The target was a glutathione S-transferase domain-containing protein from Pseudomonadota.

Target sequence: MKLYYTPGACSLAPHILLEELALPHSLVKVDLKTKTTETGEYFLAINSKGYIPVLVTGSGLQLTEGTVISQYLADLDPSASLLPTQGEARYQLLSMMSFIATELHKPMGSMFNPAQSGDWKEATKALLTRRLDWLANKLGDQPYISGETFTVADAYLFTVLNWAAIVQFDLSPWPSLQALVGRVAERPAVQRALQAEGLL

Starting minibinder sequence: QIVDLTKEEREAFLEKLKKMNLDDLKAEFQKVLEEKPEGFPEYYRAYLQKLALTVNAHSALHFKEMVKANGMEGVDLSGYF

The predicted pose of the binder on its target:
Amino acid sequence: MKLYYTPGACSLAPHILLEELALPHSLVKVDLKTKTTETGEYFLAINSKGYIPVLVTGSGLQLTEGTVISQYLADLDPSASLLPTQGEARYQLLSMMSFIATELHKPMGSMFNPAQSGDWKEATKALLTRRLDWLANKLGDQPYISGETFTVADAYLFTVLNWAAIVQFDLSPWPSLQALVGRVAERPAVQRALQAEGLL
Amino acid sequence: QIVDLTKEEREAFLEKLKKMNLDDLKAEFQKVLEEKPEGFPEYYRAYLQKLALTVNAHSALHFKEMVKANGMEGVDLSGYF
Repeated sequence: MKLYYTPGACSLAPHILLEELALPHSLVKVDLKTKTTETGEYFLAINSKGYIPVLVTGSGLQLTEGTVISQYLADLDPSASLLPTQGEARYQLLSMMSFIATELHKPMGSMFNPAQSGDWKEATKALLTRRLDWLANKLGDQPYISGETFTVADAYLFTVLNWAAIVQFDLSPWPSLQALVGRVAERPAVQRALQAEGLL
Repeated sequence: QIVDLTKEEREAFLEKLKKMNLDDLKAEFQKVLEEKPEGFPEYYRAYLQKLALTVNAHSALHFKEMVKANGMEGVDLSGYF
């Protein structure tokens, strides 16, 4: 499998899953300014939406959207328990994946806009504060967001919360979420993904 | 076990953790794990928080260097990163 990625970006979530599953893969870096890959490809010909991640599967299927890629990867090996295979537990975890995408990823991602300042920036921080208050309460004393086991949601949370220092968003009000980030970072597969991206 | 500590011992331990760099915190955590493997959630939490801060800082440094190296100052990466 091939993953088109940018170091530290939202592509880190599926990259962590490739390492957790010990799946053979190659990485292709995308320059988000020039929209070209490190191998000289025009990235808009690969994904017309112009963003990473993109996963090319062993059969040649090109998957876009990190949440869908994460579902696809998790479903390749149900024994890894990254996503329940069926039933209410599966939909509850997919609900959490959607929450992360819309309520954390999008607001935090907006802070990568150099023009964001003033009331817009403060409103974004206020929204994130309310969502992180809820998330910290949901986490409670659990080691991972869904309970005792690492899932696709923890890889995604780690990826987005790891942006906090980049966008100068202070996580100190949520020590349990900081501990979650540290617990995910402690995992050997996560460390391999970070090292491969030049982040560790 | 950390549960067996007096209030004063617990507070002193937490204050000690705040003063440690990451390497010293890791060594102290491993020492506590060897002596009291189930009874030290405060040590472990402090270690995880310090680890998170370290990983966050590395990501921020790398992002800053990438922006500089590729001339991306002022480029809007919202929705793409």

All structures and binding effects described here were computed, not measured.

The first candidate carried L48→A + A60→G in the binder's third helix. L48 had rested against target A179, G182 and R183, and A60 against target A165 and I166. Bearing these swaps, the binder was predicted to bind far less strongly, and no reliable bound arrangement emerged. Both swaps removed nonpolar surface, which probably loosened the helix's fit, although their effects could not be separated.

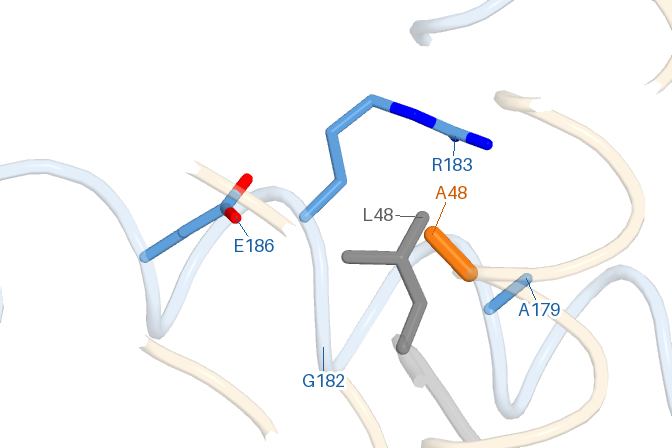
Binder L48→A, with the old side chain in gray, the new one in orange and target A179, G182, R183 and E186 in blue. Each close-up shows one of several predicted models, with close polar atoms joined by dashes; a bond that most other predictions lack is treated as absent in the text.

The swap S59→I, on the same helix, replaced a serine hydrogen-bonded to target N162. Predicted binding was on par with the parent sequence, still the starting design, and the swap was not kept. The isoleucine lay against target N162 and L199, so nonpolar contact may have compensated for the lost bond.

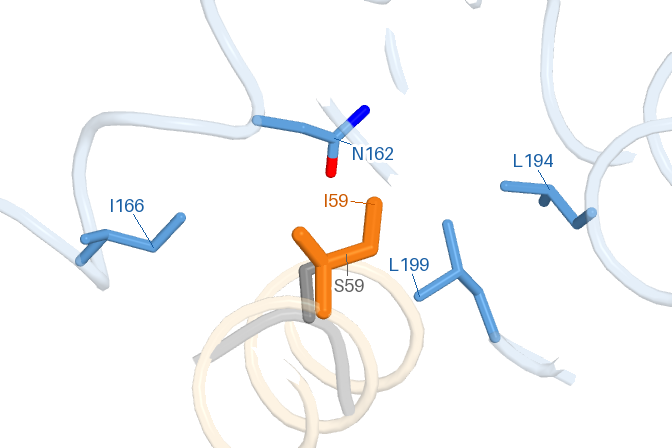
Binder S59→I with target N162, I166, L194 and L199.

L51→E + A52→D placed two acids in the third helix, where L51 had touched target G182, A185 and E186, and A52 had touched target Q178 and V181. Modelled engagement of the target waned sharply, leaving no dependable pose. Burying charge on this patch, close to the target's acidic E186, was a plausible cause.

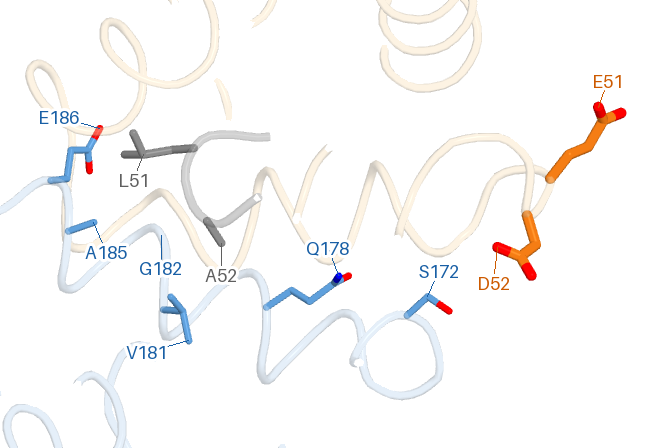
Binder L51→E + A52→D with target Q178, V181, G182, A185 and E186.

R45→Q removed a positive charge from a third-helix position that had only grazed target A179. When it was introduced, the computed verdict for binding was essentially no change, and the parent sequence stayed. The glutamine brushed target P175 and A179, suggesting a peripheral position where the charge mattered little.

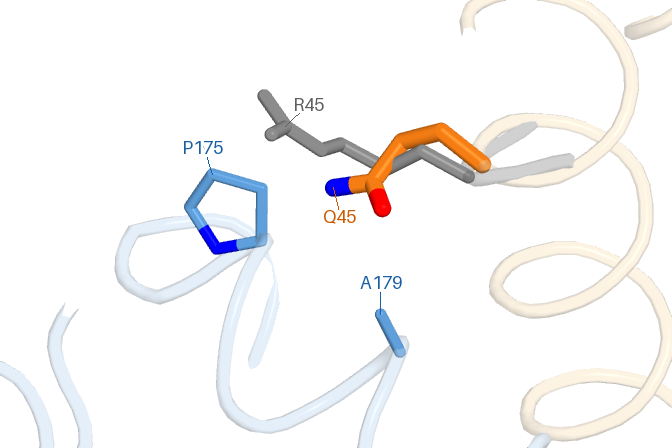
Binder R45→Q with target P175 and A179.

L48→F enlarged the leucine lying over target A179, G182 and R183. Set against the parent sequence, this candidate was far inferior in predicted binding. The ring kept those neighbors and reached target E186, but binder Y44 lost its hydrogen bond to that glutamate, and binder V75 lost contact with target K33. The ring may have been too bulky for the helix to sit as before.

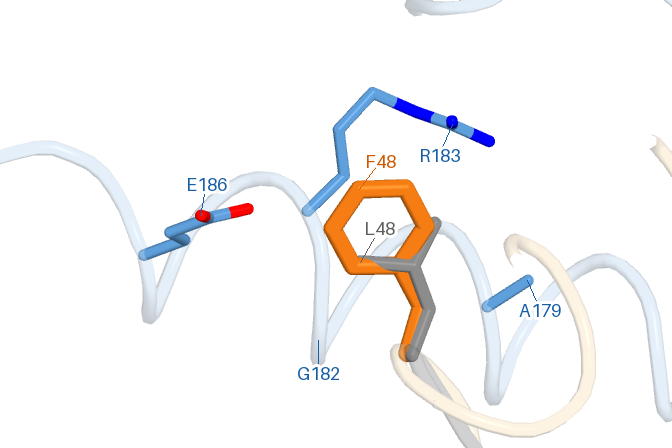
Binder L48→F with target A179, G182, R183 and E186.

In the binder's C-terminal loop, G71→Q replaced a glycine whose backbone had hydrogen-bonded to target K33. With this swap, computed binding came out much weaker than for the parent sequence. The glutamine scarcely reached K33, the bond was gone, and binder Y80 lost contact with target Y51. Glycine probably permitted a loop shape that a side chain disfavored.

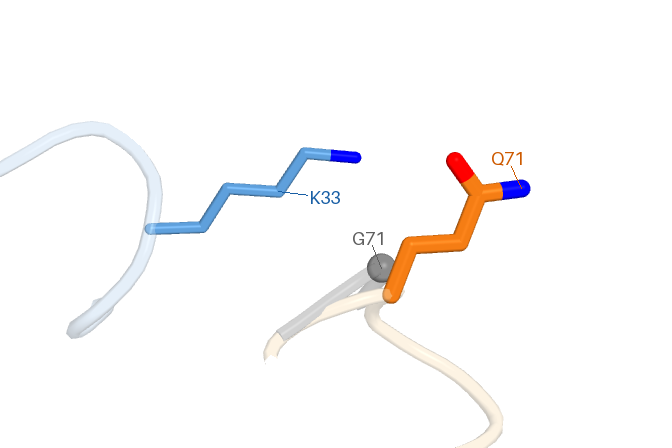
Binder G71→Q with target K33.

N56→L + G71→A changed that glycine together with a third-helix asparagine that had hydrogen-bonded to target N162 and the backbone of target A165. Bearing both swaps, the binder was expected to hold the target far less strongly. The leucine touched the same residues without either bond, while the alanine lost the bond to target K33. Binder F81 also lost its backbone bond to target C10. Either swap could have been responsible.

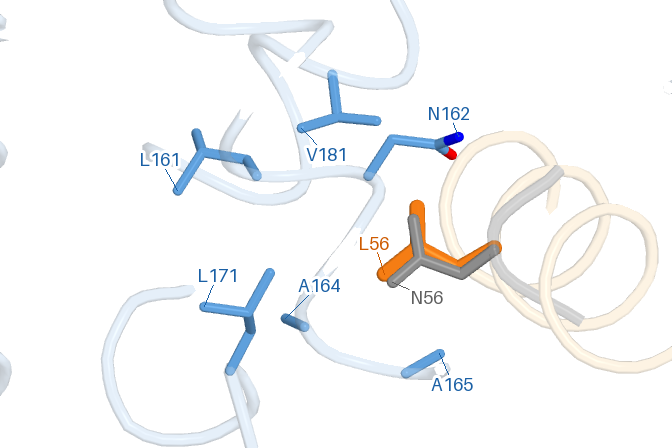
Binder N56→L with target L161, N162, A165 and V181.

N56→D alone turned the amide that had bonded to target N162 and A165 into a carboxylate. The prediction was a much poorer binder than the parent sequence, with no trustworthy placement on the target. Aspartate is nearly the same size as asparagine, so its charge, or its side chain's inability to donate a hydrogen bond, was the likely problem.

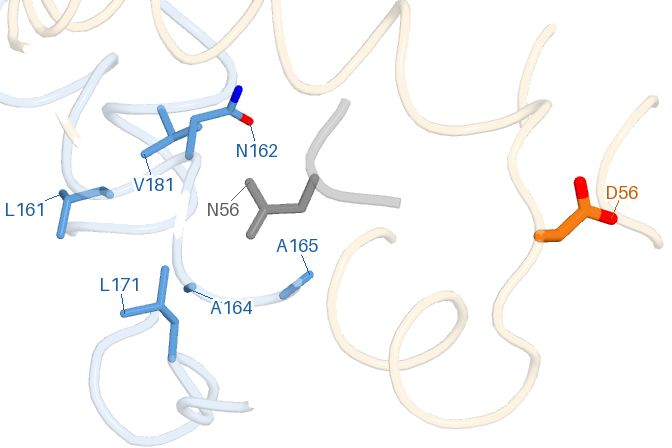
Binder N56→D with target L161, N162, A165 and V181.

Y43→M + N56→Q lengthened the amide beside target N162 and A165 and replaced a third-helix tyrosine that had no steady target contact. Predicted engagement intensified, and this candidate became the parent sequence. The glutamine lay against target N162 and hydrogen-bonded to target Q178 and the backbone of target L161, while the methionine made no lasting contact. The longer amide's reach offered a plausible explanation, but an indirect contribution from binder M43 could not be excluded.

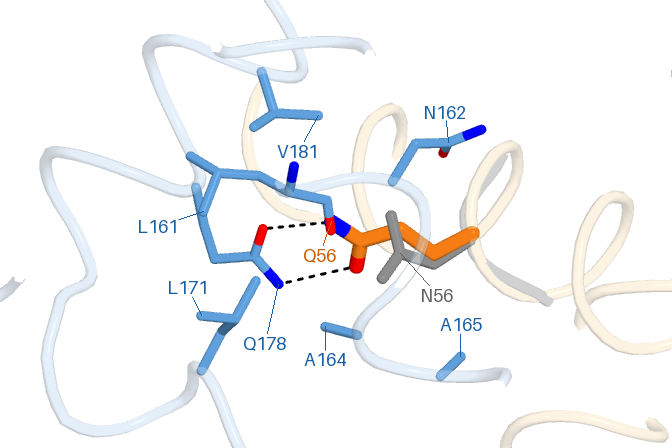
Binder N56→Q with target L161, N162, A165 and Q178.

S59→H + D76→H replaced the serine bonded to target N162 and a loop aspartate bonded to target N113. Once both were introduced, the modelled verdict for binding was impairment. Binder H76 kept the bond to N113, whereas binder H59 touched target N162 and L199 without a hydrogen bond, and binder Q56 lost its bond to target L161. The ring at position 59 may have fitted awkwardly, though the lost charge at 76 might also have mattered.

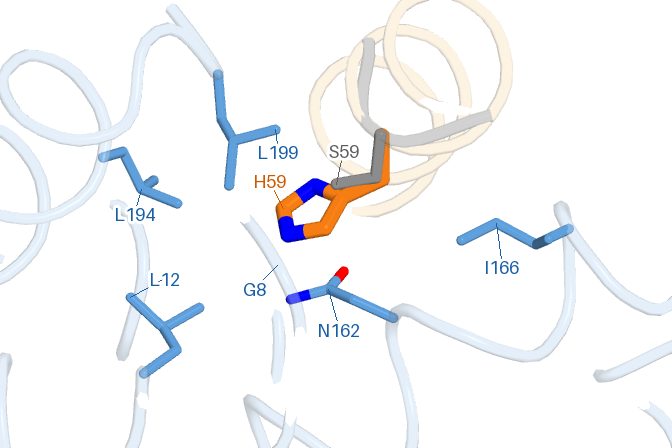
Binder S59→H with target N162, I166, L194 and L199.

L77→I altered a loop leucine that had leaned on target L32. Compared with the parent sequence, the candidate's computed binding was inferior. The isoleucine touched target L32 and F112, but binder S78 lost contact with target S110, and binder F81 lost its backbone bond to target C10. Branching nearer the backbone probably shifted the end of the loop.

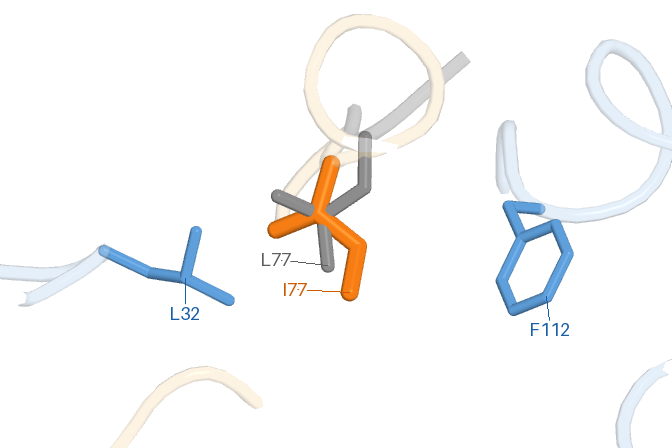
Binder L77→I with target L32 and F112.

K7→H + V75→Y changed a first-helix lysine without steady target contact and a loop valine that had skimmed target F112 and P114. With this pair, predicted binding came out about equal to that of the parent sequence, and neither swap was kept. The histidine made no steady contact and the tyrosine settled against target K33, apparently adding little.

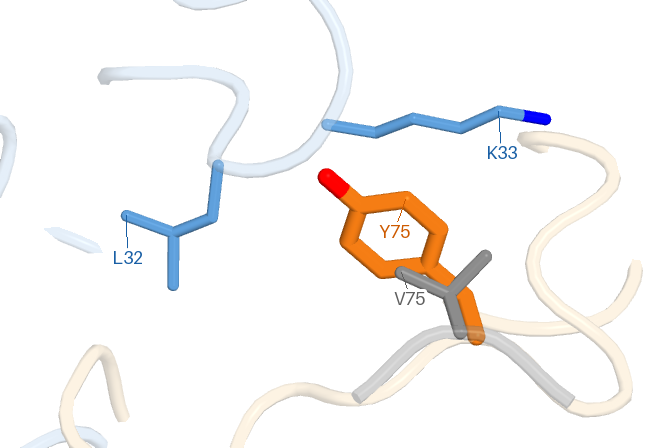
Binder V75→Y with target L32 and K33.

Y80→L removed a loop ring that had rested on target L32 and Y51. Bearing leucine, the binder was predicted to bind with roughly unchanged strength, and the parent sequence was retained. Of those two contacts only L32 remained, suggesting that the ring was dispensable. The bond from binder Q56 to target L161 also disappeared without evident cost.

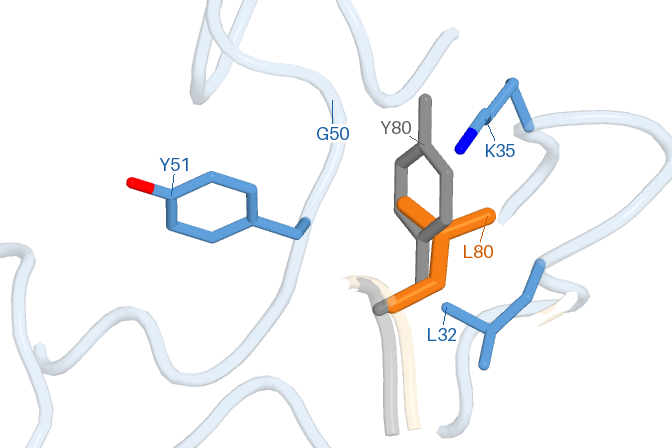
Binder Y80→L with target L32, K35, G50 and Y51.

L14→K + Y80→E put charges in place of a first-helix leucine with no steady target contact and the tyrosine beside target L32 and Y51. The computation indicated a much poorer binder than the parent sequence and gave no reliable complex. Glutamate may have suited the nonpolar contact badly, or lysine may have disturbed the binder's own fold.

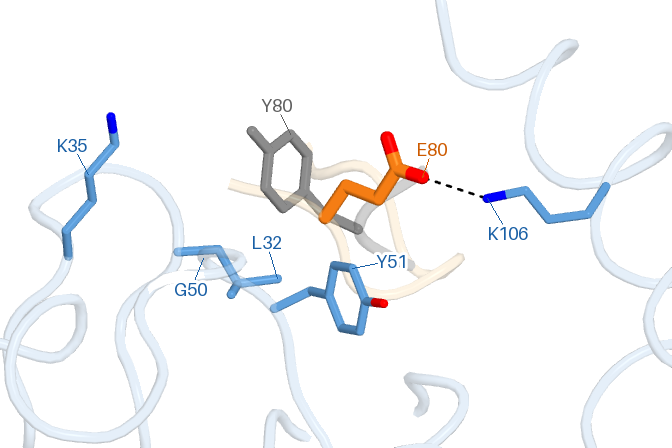
Binder Y80→E with target L32, K35, G50, Y51 and K106.

S59→I was tried again, now alongside binder M43 and Q56, with the serine still bonded to target N162 beforehand. Modelled engagement intensified greatly, and the candidate became the parent sequence. The isoleucine nestled against target N162, I166 and L199. Elsewhere, binder D4, R10 and K26 gained contacts with target P175, S172 and L200, respectively, while some others lapsed, including that of binder V55 with target F158. Since the same swap had been neutral earlier, the intervening pair probably let the isoleucine fit this largely nonpolar site more fully.

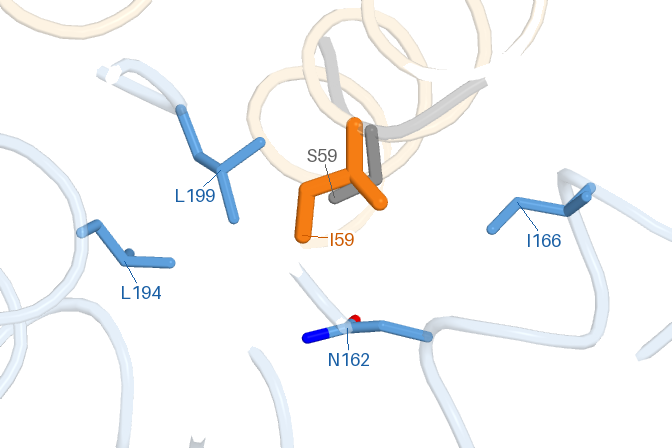
Binder S59→I with target N162, I166, L194 and L199.

L33→Q + V75→E replaced a second-helix leucine touching target E186 and the valine skimming target F112 and P114. When they were introduced, the predicted verdict for binding was no appreciable change, and neither was kept. The glutamine hydrogen-bonded to target Q191, while the glutamate stayed peripheral. The new bond may have offset lost contacts, including that of binder L77 with target L32.

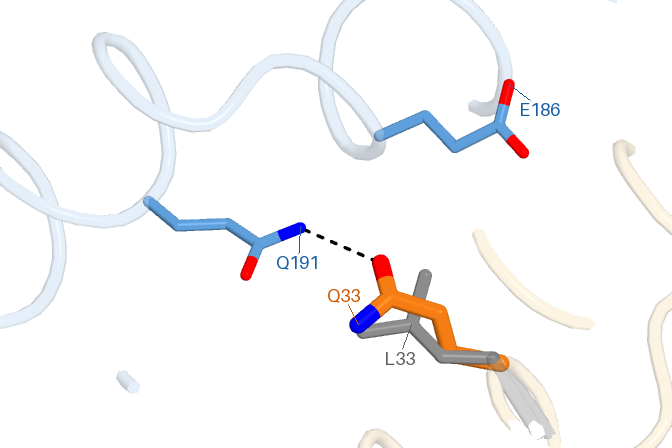
Binder L33→Q with target E186 and Q191.

L51→T shortened a side chain that had covered target G182 and E186. Set against the parent sequence, this candidate was inferior in predicted binding. The threonine reached only G182, and binder L33 also lost contact with target E186, although binder L48 gained it. A smaller, more polar residue, less suited to a helix, probably covered the patch less well.

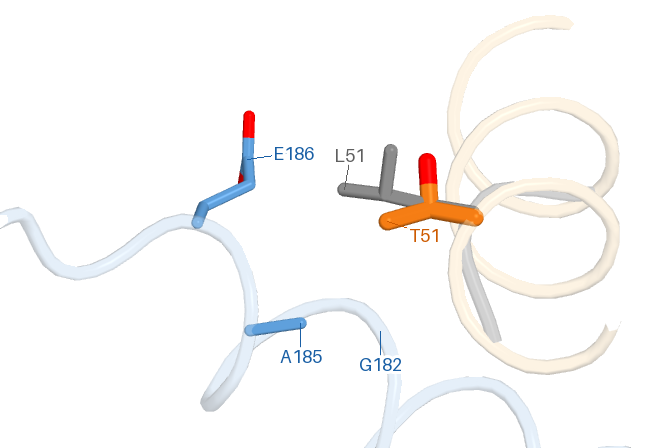
Binder L51→T with target G182, A185 and E186.

The best design overall carried Y43→M + N56→Q + S59→I. Its interface was modelled with confidence, and it was predicted to bind far better than the starting design.

Final sequence: QIVDLTKEEREAFLEKLKKMNLDDLKAEFQKVLEEKPEGFPEMYRAYLQKLALTVQAHIALHFKEMVKANGMEGVDLSGYF

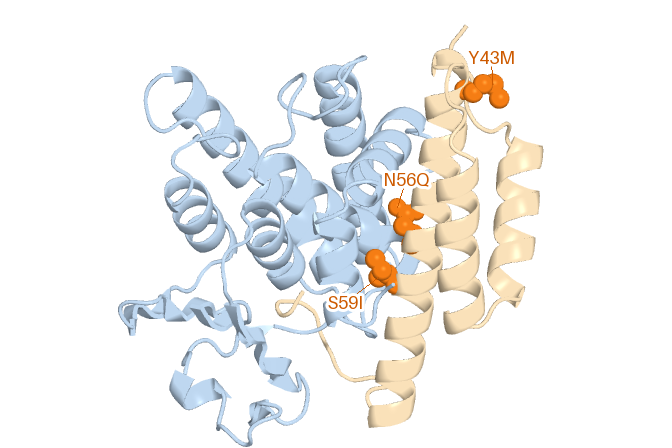
The final complex, with the target in pale blue, the binder in pale orange and the side chains from Y43→M + N56→Q + S59→I as orange spheres.

The predictions favored a binder that held this target through its third helix and C-terminal loop. On the helix, they favored leucine at 48 and 51 and the retention of alanine at 52 and 60. They also favored a neutral amide at 56 and, with binder M43 and Q56 present, isoleucine at 59 against target I166 and L199. In the binder's loop, they favored glycine at 71 and leucine at 77 and accepted tyrosine or leucine at 80. Binder F63 and F81 both lay against target F112 but were never varied.

The swaps to avoid, by these predictions, were phenylalanine at binder position 48, threonine at 51, aspartate at 56, glutamine at 71 and isoleucine at 77. Trimming 48 and 60, placing histidines at 59 and 76, and putting acids at 51, 52 or 80 were also disfavored, though each was tested only within a pair of swaps.